The target was an FlgD Ig-like domain-containing protein from an unclassified member of Candidatus Stahlbacteria; the sequence used may be one domain of it. The binder was a minibinder of 91 residues.

Target sequence: MKKILLFFLLFTFSGCDIVEVETKGIIKNLRFSPSAFDPYRGNTKIRYSLSKSATVTIWIERDEKLVRNIATDIKETQGTHEHSWLGGDNTQHFVSVGTYIGVVVTGDERGEATVEVFHW

Starting binder sequence: MITEEDLDEFAERAEIYLGVEVRKFIRGEIPQPDIEEENIEKMIDLLEAFAEKHGISFSRSDIDPEEPKLTLNRSIYQVYEKAERILEAQQ

This is the structural model for those sequences.
């Protein structure tokens, strides 16, 4: 009896995972615009859409290490959002040339996009 | 009209607030300055006066209060680089 109830709960949970996780993500169209920039001359923006209201956390990383916090636990409505990155780290120093990853997280969902930093 | 003396004077005054030679920063020979908080407004005043005197684009609103050191270093780079190009075009 107790094992049958646990199977039912696990099956129900698995059904929810399949329906919600596999059929749609909350984070859509995640990208940087521009996808390459020179911090001495301009900014980039991390852009995405939310299919429903969510609490998001956004950061920049390289080689799996934190480079810059952009936003932490901010509540955002359904629709398109953007946040600027000036090409600085958390100590207000310009980052080195190379490829960086913007990360957007809400709940268990994680989205990633790349951006190139250069100095012409 | 910009002269070499104008650039020399700016660089000398900027070094007082930045603690490093601005020309070395612009040339990539040293890291970006880590300006002391008490000198930020003074450096902005110097940059604004220099840009205005020589018709170079700069607004105090270019300095982001959330990232004043980063945006100030960017503005210093942009204004000084523009000033150098103007001087070169006059020669």
């Amino acid at each position: 009896m107790k094992k049958i109830l646990l199977f039912f709960l696990l099956f129900t949970f698995s059904g929810c995972d399949i329906v919600e996780v596999e059929t749609k993500g909350i984070i859509k169209n995640l990208r940087f615009s521009p996808s390459a920039f020179d911090p001495y001359r301009g900014n980039t923006k991390i852009r995405y859409s939310l299919s429903k209201s969510a609490t998001v956390t956004i950061w920049i990383e390289r080689d799996e290490k934190l480079v810059r916090n952009i936003a932490t636990d901010i509540k955002e409505t359904q629709g398109t959002h953007e946040h600027s990155w000036l090409g600085g780290d958390n100590t207000q120093h310009f980052v080195s040339v190379g490829t960086y990853i913007g990360v957007v997280v809400t709940g268990d969902e994680r989205g990633e996009a790349t951006v190139e930093v250069f100095h012409w | 009209m910009i002269t070499e003396e104008d650039l020399d004077e700016f660089a000398e005054r900027a070094e007082i607030y930045l603690g490093v030679e601005v020309r070395k920063f612009i040339r990539g020979e040293i890291p970006q300055p880590d300006i002391e908080e008490e000198n930020i407004e003074k450096m902005i005043d110097l940059l604004e006066a220099f840009a205005e005197k020589h018709g170079i684009s700069f607004s105090r609103s270019d300095i982001d209060p959330e990232e004043p050191k980063l945006t100030l270093n960017r503005s210093i780079y942009q204004v000084y680089e523009k000033a150098e190009r103007i001087l070169e075009a006059q020669q």

The site on the target consisted mostly of loops: Pro39 to Asn43, then Leu86, Gly88 and Thr91 to Phe94, with Arg68 contributed by a strand. It combined aromatic surface (Tyr40, His93, Phe94), two basic side chains (Arg41, Arg68) and exposed backbone, notably at Gln92.

The starting design met this site mainly through its helix 4. Binder Leu70 sat at the center, against Leu86, Gly88, Gln92, His93 and Phe94. Arg74 packed on Tyr40 and Phe94 and hydrogen-bonded to Asn43, Tyr77 packed on Tyr40, and the Gln78 side chain bonded to the Tyr40 backbone. Glu67 and Glu81 formed salt bridges with Arg68 and Arg41, respectively. From outside this helix, Phe25 reached Tyr40, and Gln32 reached His93 and Phe94.

Mutations were introduced in sequence, each time into the best design so far, called here the working design. Every structure and every effect described below was computed; none has been checked at the bench.

Binding with Lys69Asn was predicted to improve, and the mutant became the working design. Position 69 lies in helix 4, where the Lys backbone hydrogen-bonded to target Gln92 and its side chain packed on the same residue. Asn kept both contacts and added a side-chain hydrogen bond to the Gln92 backbone. Elsewhere, binder Asp34 gained a hydrogen bond to His93, while Phe25 lost its packing on Tyr40. The compact, polar amide of Asn may have suited the exposed backbone here.

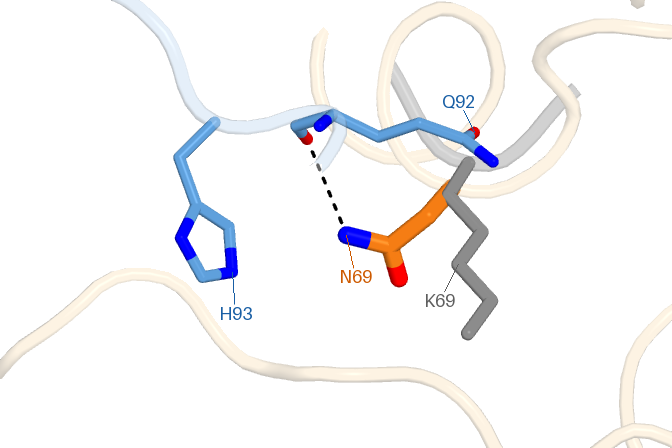
Close-up of Lys69Asn near target residues Gln92 and His93, with the old side chain in gray, the new one in orange and the target in blue. Each close-up shows one of several predicted models, with close polar atoms joined by dashes; the discussion ignores those that don't recur across predictions.

Gln32Ile/Leu70Met/Arg74Met/Glu81Leu seemed, in the predictions, to hurt binding severely, and the working design was left unchanged. Before mutation, Gln32 packed on His93 and Phe94 and bonded to the Phe94 backbone, Leu70 filled the center of the interface, Arg74 packed on Tyr40 and Phe94, and Glu81 paired with Arg41. The mutant could not be placed on the target with confidence, so its new contacts are unknown. Three polar or charged side chains had become hydrophobic at once, which probably cost polar contacts, but the share of each mutation cannot be separated.

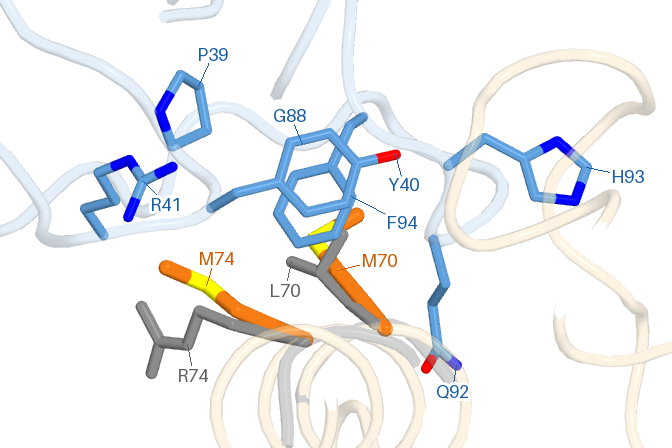
Close-up of Leu70Met and Arg74Met, laid onto the earlier design's pose, with target residues Pro39, Tyr40, Arg41, Gly88, Gln92, His93 and Phe94.

The interface with the target after Asp34Gly was predicted to be far less stable, and the mutation was not kept. Asp34 sits in a binder loop, and in the working design it hydrogen-bonded to His93. Gly has no side chain with which to replace that contact, a likely reason for the loss. No reliable pose was obtained for this mutant either.

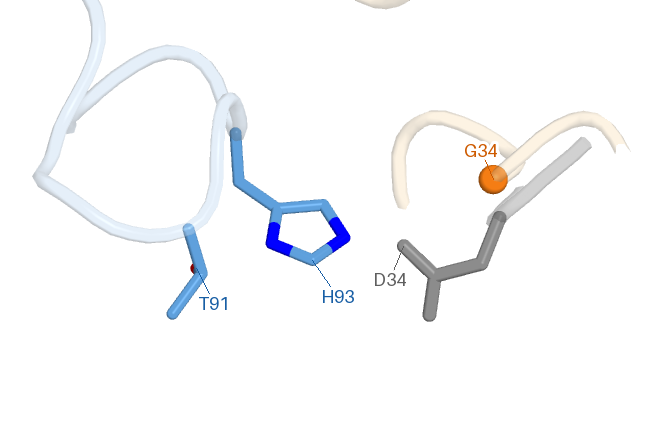
Close-up of Asp34Gly, with target residues Thr91 and His93.

Binding with Glu66Gly/Gln78Ser was predicted to worsen greatly, and the working design stood. Glu66, in the loop before helix 4, had only marginal contact with Gln92. Gln78, within the helix, used its side chain to hydrogen-bond to the Tyr40 backbone. Ser is polar but shorter, and may not have reached as far. With the modelled complex uncertain and both residues changed, that remains a suggestion.

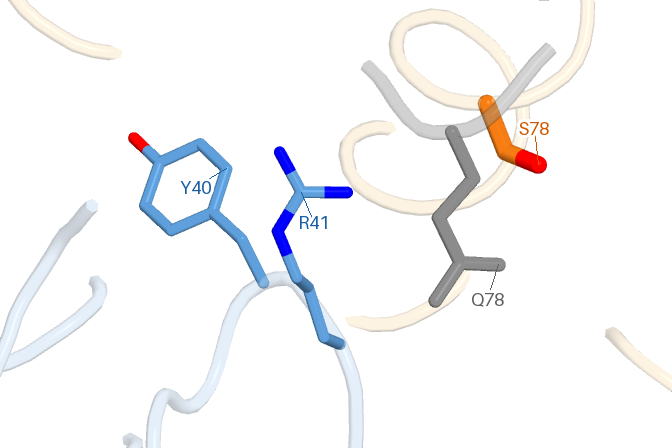
Close-up of Gln78Ser, with target residues Tyr40 and Arg41.

Pro68Leu seemed, by prediction, to help binding, and it was carried forward. Pro68, at the start of helix 4, had only grazed Gln92, whereas Leu68 made a backbone hydrogen bond to it. Proline has less backbone hydrogen-bonding capacity than other residues, which may explain the difference. The surroundings also shifted: Phe25 again packed on Tyr40, the Gln32 side chain bonded to the Gln92 backbone, and Glu66 gained a backbone bond to Gln92. In exchange, Leu70 lost its own backbone bond to Gln92, and Arg74 lost its packing on Phe94.

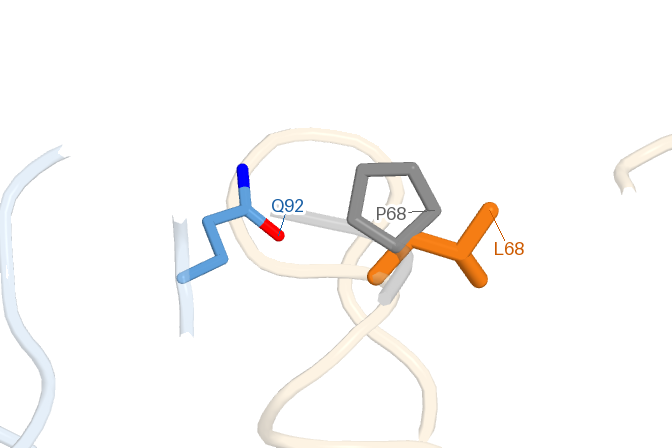
Close-up of Pro68Leu, with target residue Gln92.

The interface after Leu68Val was predicted to be less stable than before, so Leu68 was retained. The backbone hydrogen bond to Gln92 survived the mutation, and Asp34 even gained packing on His93. Val is smaller than Leu, but the contacts do not show why that should matter, and the result is left unexplained.

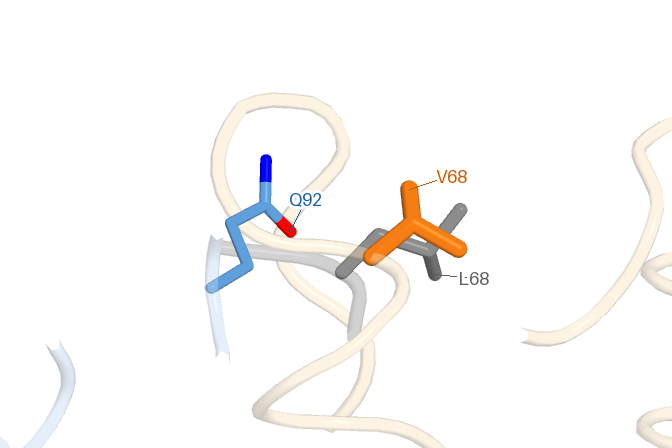
Close-up of Leu68Val, with target residue Gln92.

Binding with Asn69Val was predicted to worsen sharply, and Asn69 stayed in the working design. Val69 preserved the backbone hydrogen bond to Gln92 and the packing on it. The losses appeared around it: the Asp34 bond to His93, the Glu66 backbone bond to Gln92 and the packing of Leu70 on His93. The effect may therefore have been indirect, through a small shift of the neighboring residues, although the contacts do not establish this.

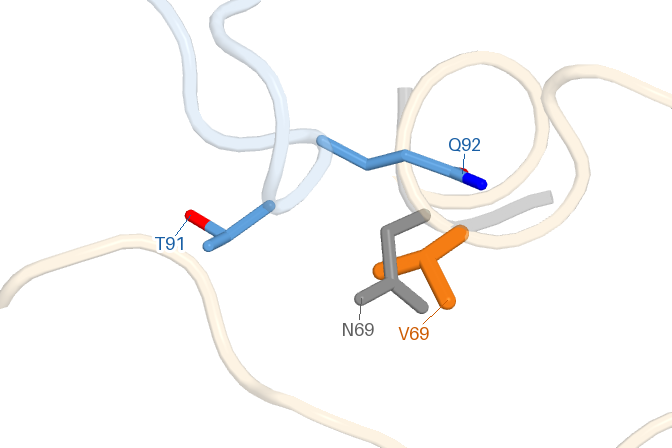
Close-up of Asn69Val, with target residues Thr91 and Gln92.

Asn73Ile/Arg85Lys seemed, in the model, to help binding, and the double mutant became the working design. Asn73, on helix 4, had barely met Phe94; Ile73 packed on it. Position 85, farther along the helix, kept a positive charge close to the like-charged Arg41. Arg74 regained its packing on Phe94, while Phe25 lost Tyr40 and Gln32 lost its packing on Phe94. A hydrophobic side chain beside an aromatic ring is a plausible source of the gain, but neither mutation was tested alone.

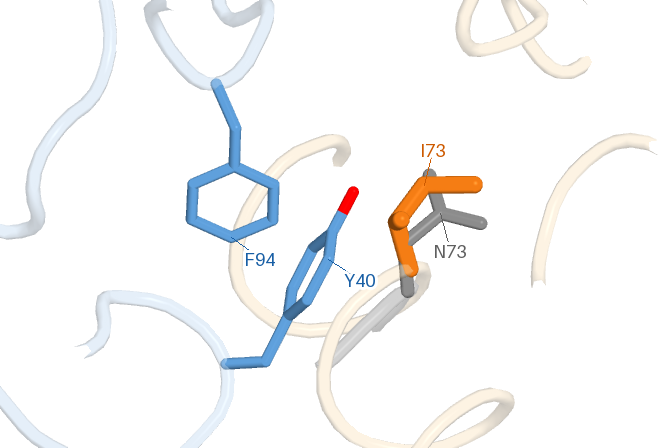
Close-up of Asn73Ile, with target residues Tyr40 and Phe94.

The interface after Leu18Met/Glu21Asp/Glu66Met/Leu68Val was predicted to be more stable, and all four mutations were carried forward. Positions 18 and 21 had no steady contact with the target before or after. Residues 66 and 68 each kept a backbone hydrogen bond to Gln92, and the one listed gain was Phe25 packing on Tyr40. These contacts do not account for the improvement. Because Leu68Val alone had been predicted to weaken an earlier working design, its presence here does not show that it helped.

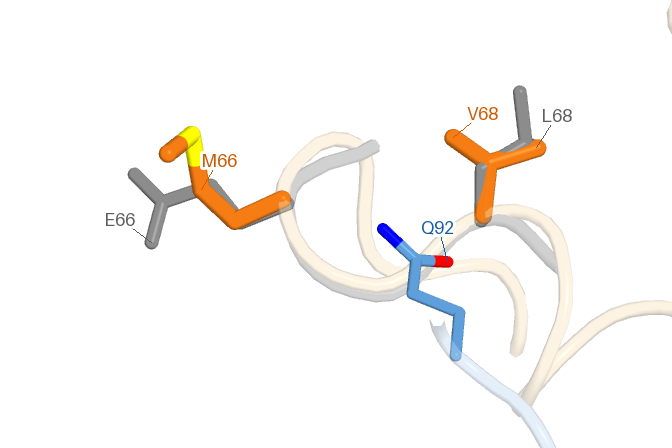
Close-up of Glu66Met and Leu68Val, with target residue Gln92.

Binding with Glu67Ile was predicted to worsen, and Glu67 was kept. This loop residue formed a salt bridge with Arg68 and packed on Leu86. Ile67 maintained the packing but, being uncharged, could not maintain the salt bridge, which probably contributed to the decline. The Met66 backbone bond to Gln92, the Leu70 packing on Leu86 and the Arg74 bond to the Pro39 backbone disappeared as well.

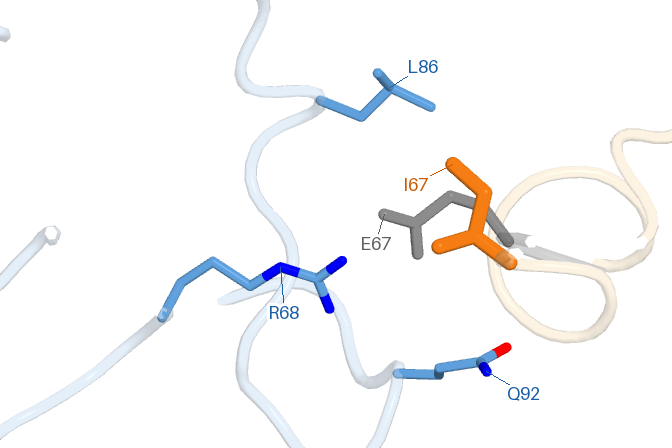
Close-up of Glu67Ile, with target residues Arg68, Leu86 and Gln92.

Phe25Pro/Glu67Trp seemed, on prediction, to hurt binding badly, and the working design did not change. Phe25, on helix 2, had packed on Tyr40, and Glu67 had paired with Arg68 while touching Leu86. Pro removed an aromatic side chain and Trp a negative charge, so both contacts were probably compromised. The mutant had no dependable pose, and the two effects cannot be told apart.

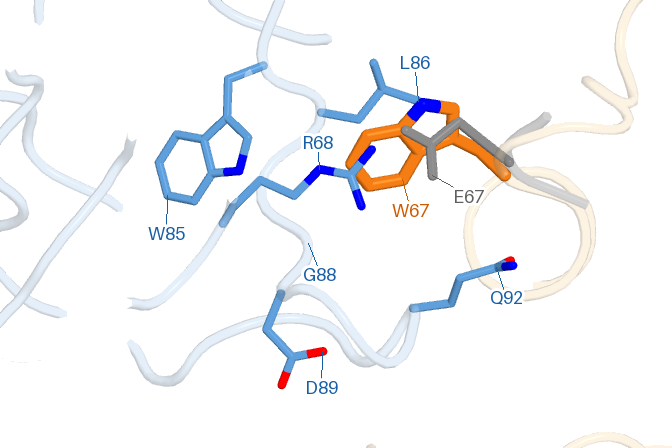
Close-up of Glu67Trp, with target residues Arg68, Trp85, Leu86, Gly88, Asp89 and Gln92.

The interface after Asn69Leu was predicted to be about as stable as before; with no gain, Asn69 was retained. Leu69 kept the backbone hydrogen bond to Gln92 and the packing, but lost the side-chain bond to the Gln92 backbone. Met66 also lost its backbone bond. The side-chain bond of Asn69 was thus apparently dispensable in the model, perhaps because the larger hydrophobic side chain compensated.

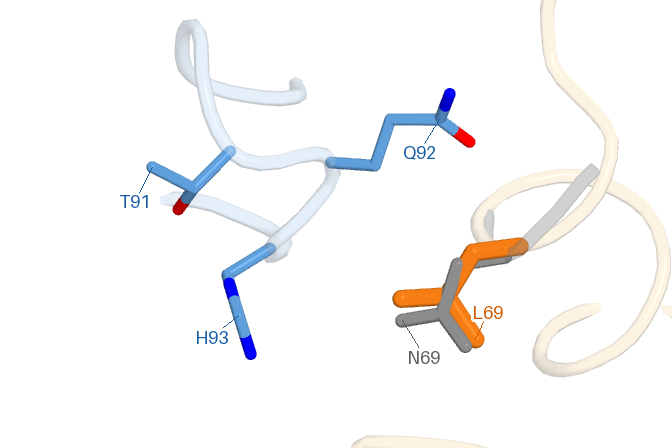
Close-up of Asn69Leu, with target residues Thr91, Gln92 and His93.

Binding with Glu67Trp/Leu70Ile/Thr71Tyr/Arg74Trp was predicted to worsen greatly, and none of the four mutations was kept. They replaced the Arg68 salt bridge, the central Leu70, a Thr only marginally in contact with Leu86, and the Arg74 that held Pro39, Tyr40, Asn43 and Phe94. The loss of charge at 67 and 74 is a reasonable suspect, but with no trustworthy pose the blame cannot be divided.

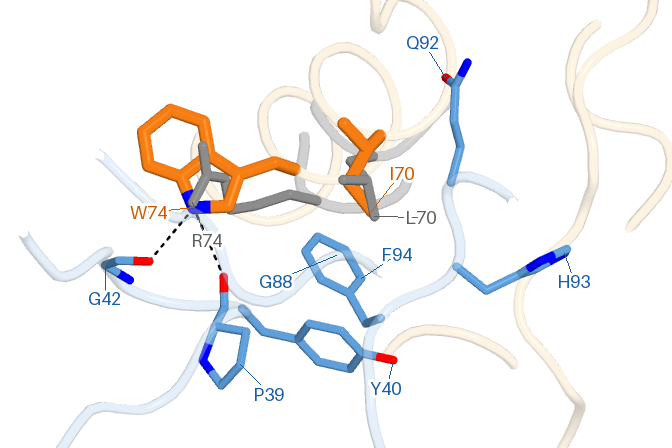
Close-up of Leu70Ile and Arg74Trp, with target residues Pro39, Tyr40, Gly42, Gly88, Gln92, His93 and Phe94.

Arg74Ser, tested alone, seemed in the predictions to hurt binding severely, and Arg74 remained. The Arg side chain had bonded to the Pro39 backbone and to Asn43 while packing on Tyr40 and Phe94. Ser74 bonded instead to the Tyr40 backbone and still packed on Phe94, but the other contacts were gone. Its side chain was probably too small to span the same surface.

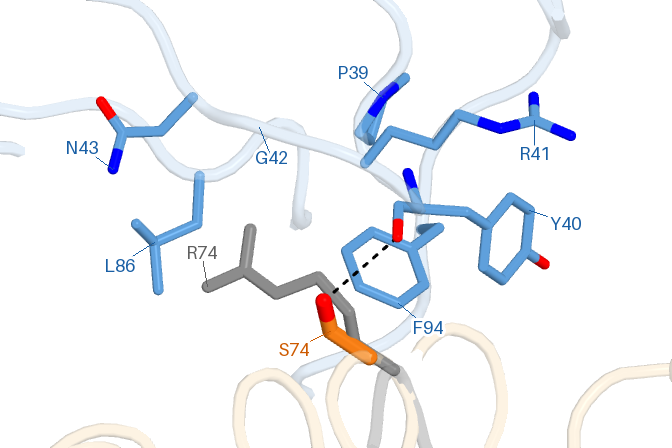
Close-up of Arg74Ser, with target residues Pro39, Tyr40, Arg41, Gly42, Asn43, Leu86 and Phe94.

The interface after Arg74Met was likewise predicted to be much less stable, and the mutation was rejected. Met74 had only slight contact with Pro39, Tyr40 and Phe94, and no hydrogen bonds. Met is long but uncharged, so length without polarity was apparently insufficient.

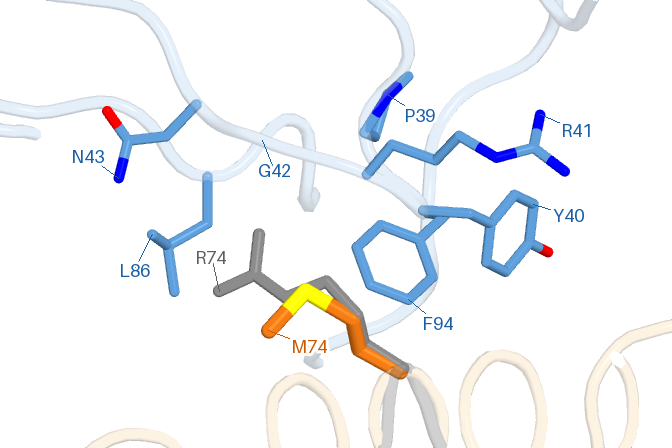
Close-up of Arg74Met, with target residues Pro39, Tyr40, Arg41, Gly42, Asn43, Leu86 and Phe94.

Binding with Met66Glu/Val68Pro was predicted to worsen, and the working design was retained. This mutant restored the starting residues at both positions. Both backbone hydrogen bonds to Gln92 were lost, as were the Glu67 packing on Leu86, the Asn69 side-chain bond to the Gln92 backbone and the Arg74 bond to the Pro39 backbone. The return of Pro68 may have contributed, in line with the earlier Pro68Leu result, but the pair was not separated.

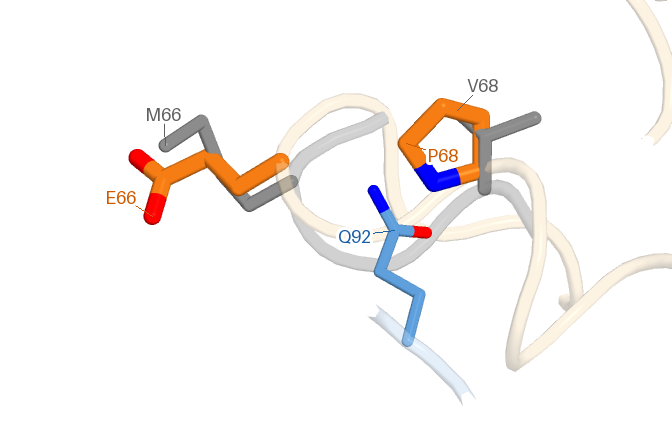
Close-up of Met66Glu and Val68Pro, with target residue Gln92.

The best design overall was therefore the Leu18Met/Glu21Asp/Glu66Met/Leu68Val mutant, which also carried Lys69Asn, Asn73Ile and Arg85Lys. It was predicted to bind far better than the starting design, with a confidently modelled interface.

Final binder sequence: MITEEDLDEFAERAEIYMGVDVRKFIRGEIPQPDIEEENIEKMIDLLEAFAEKHGISFSRSDIDPMEVNLTLIRSIYQVYEKAEKILEAQQ

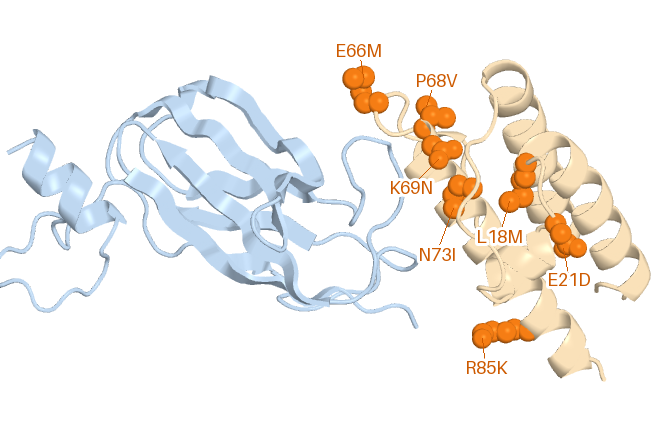
The whole final complex, with the target in pale blue, the binder in pale orange and the side chains that differ from the start as orange spheres.

For this target, the predictions favor a helix that keeps Arg at position 74, where a long, positively charged side chain served both the aromatic surface and the polar groups of the Pro39 to Asn43 loop; Ser and Met each failed there alone. They favor an acidic residue at 67 opposite Arg68, since Ile alone was worse, and Asp rather than Gly at 34, near His93. Along Gln92, position 68 should avoid Pro, with Leu and Val both usable but their ranking dependent on context. Position 69 accepted Asn or Leu, whereas Val was unfavorable. Other lessons are less certain because mutations came together: a hydrophobic residue at 73 beside Phe94, Leu at 70, Phe at 25, Gln at 32 and 78, and Glu at 81 opposite Arg41 all fit the contacts, but none was isolated. Position 85 remained positively charged near Arg41 throughout, so whether a neutral or acidic residue would serve better there is an open question.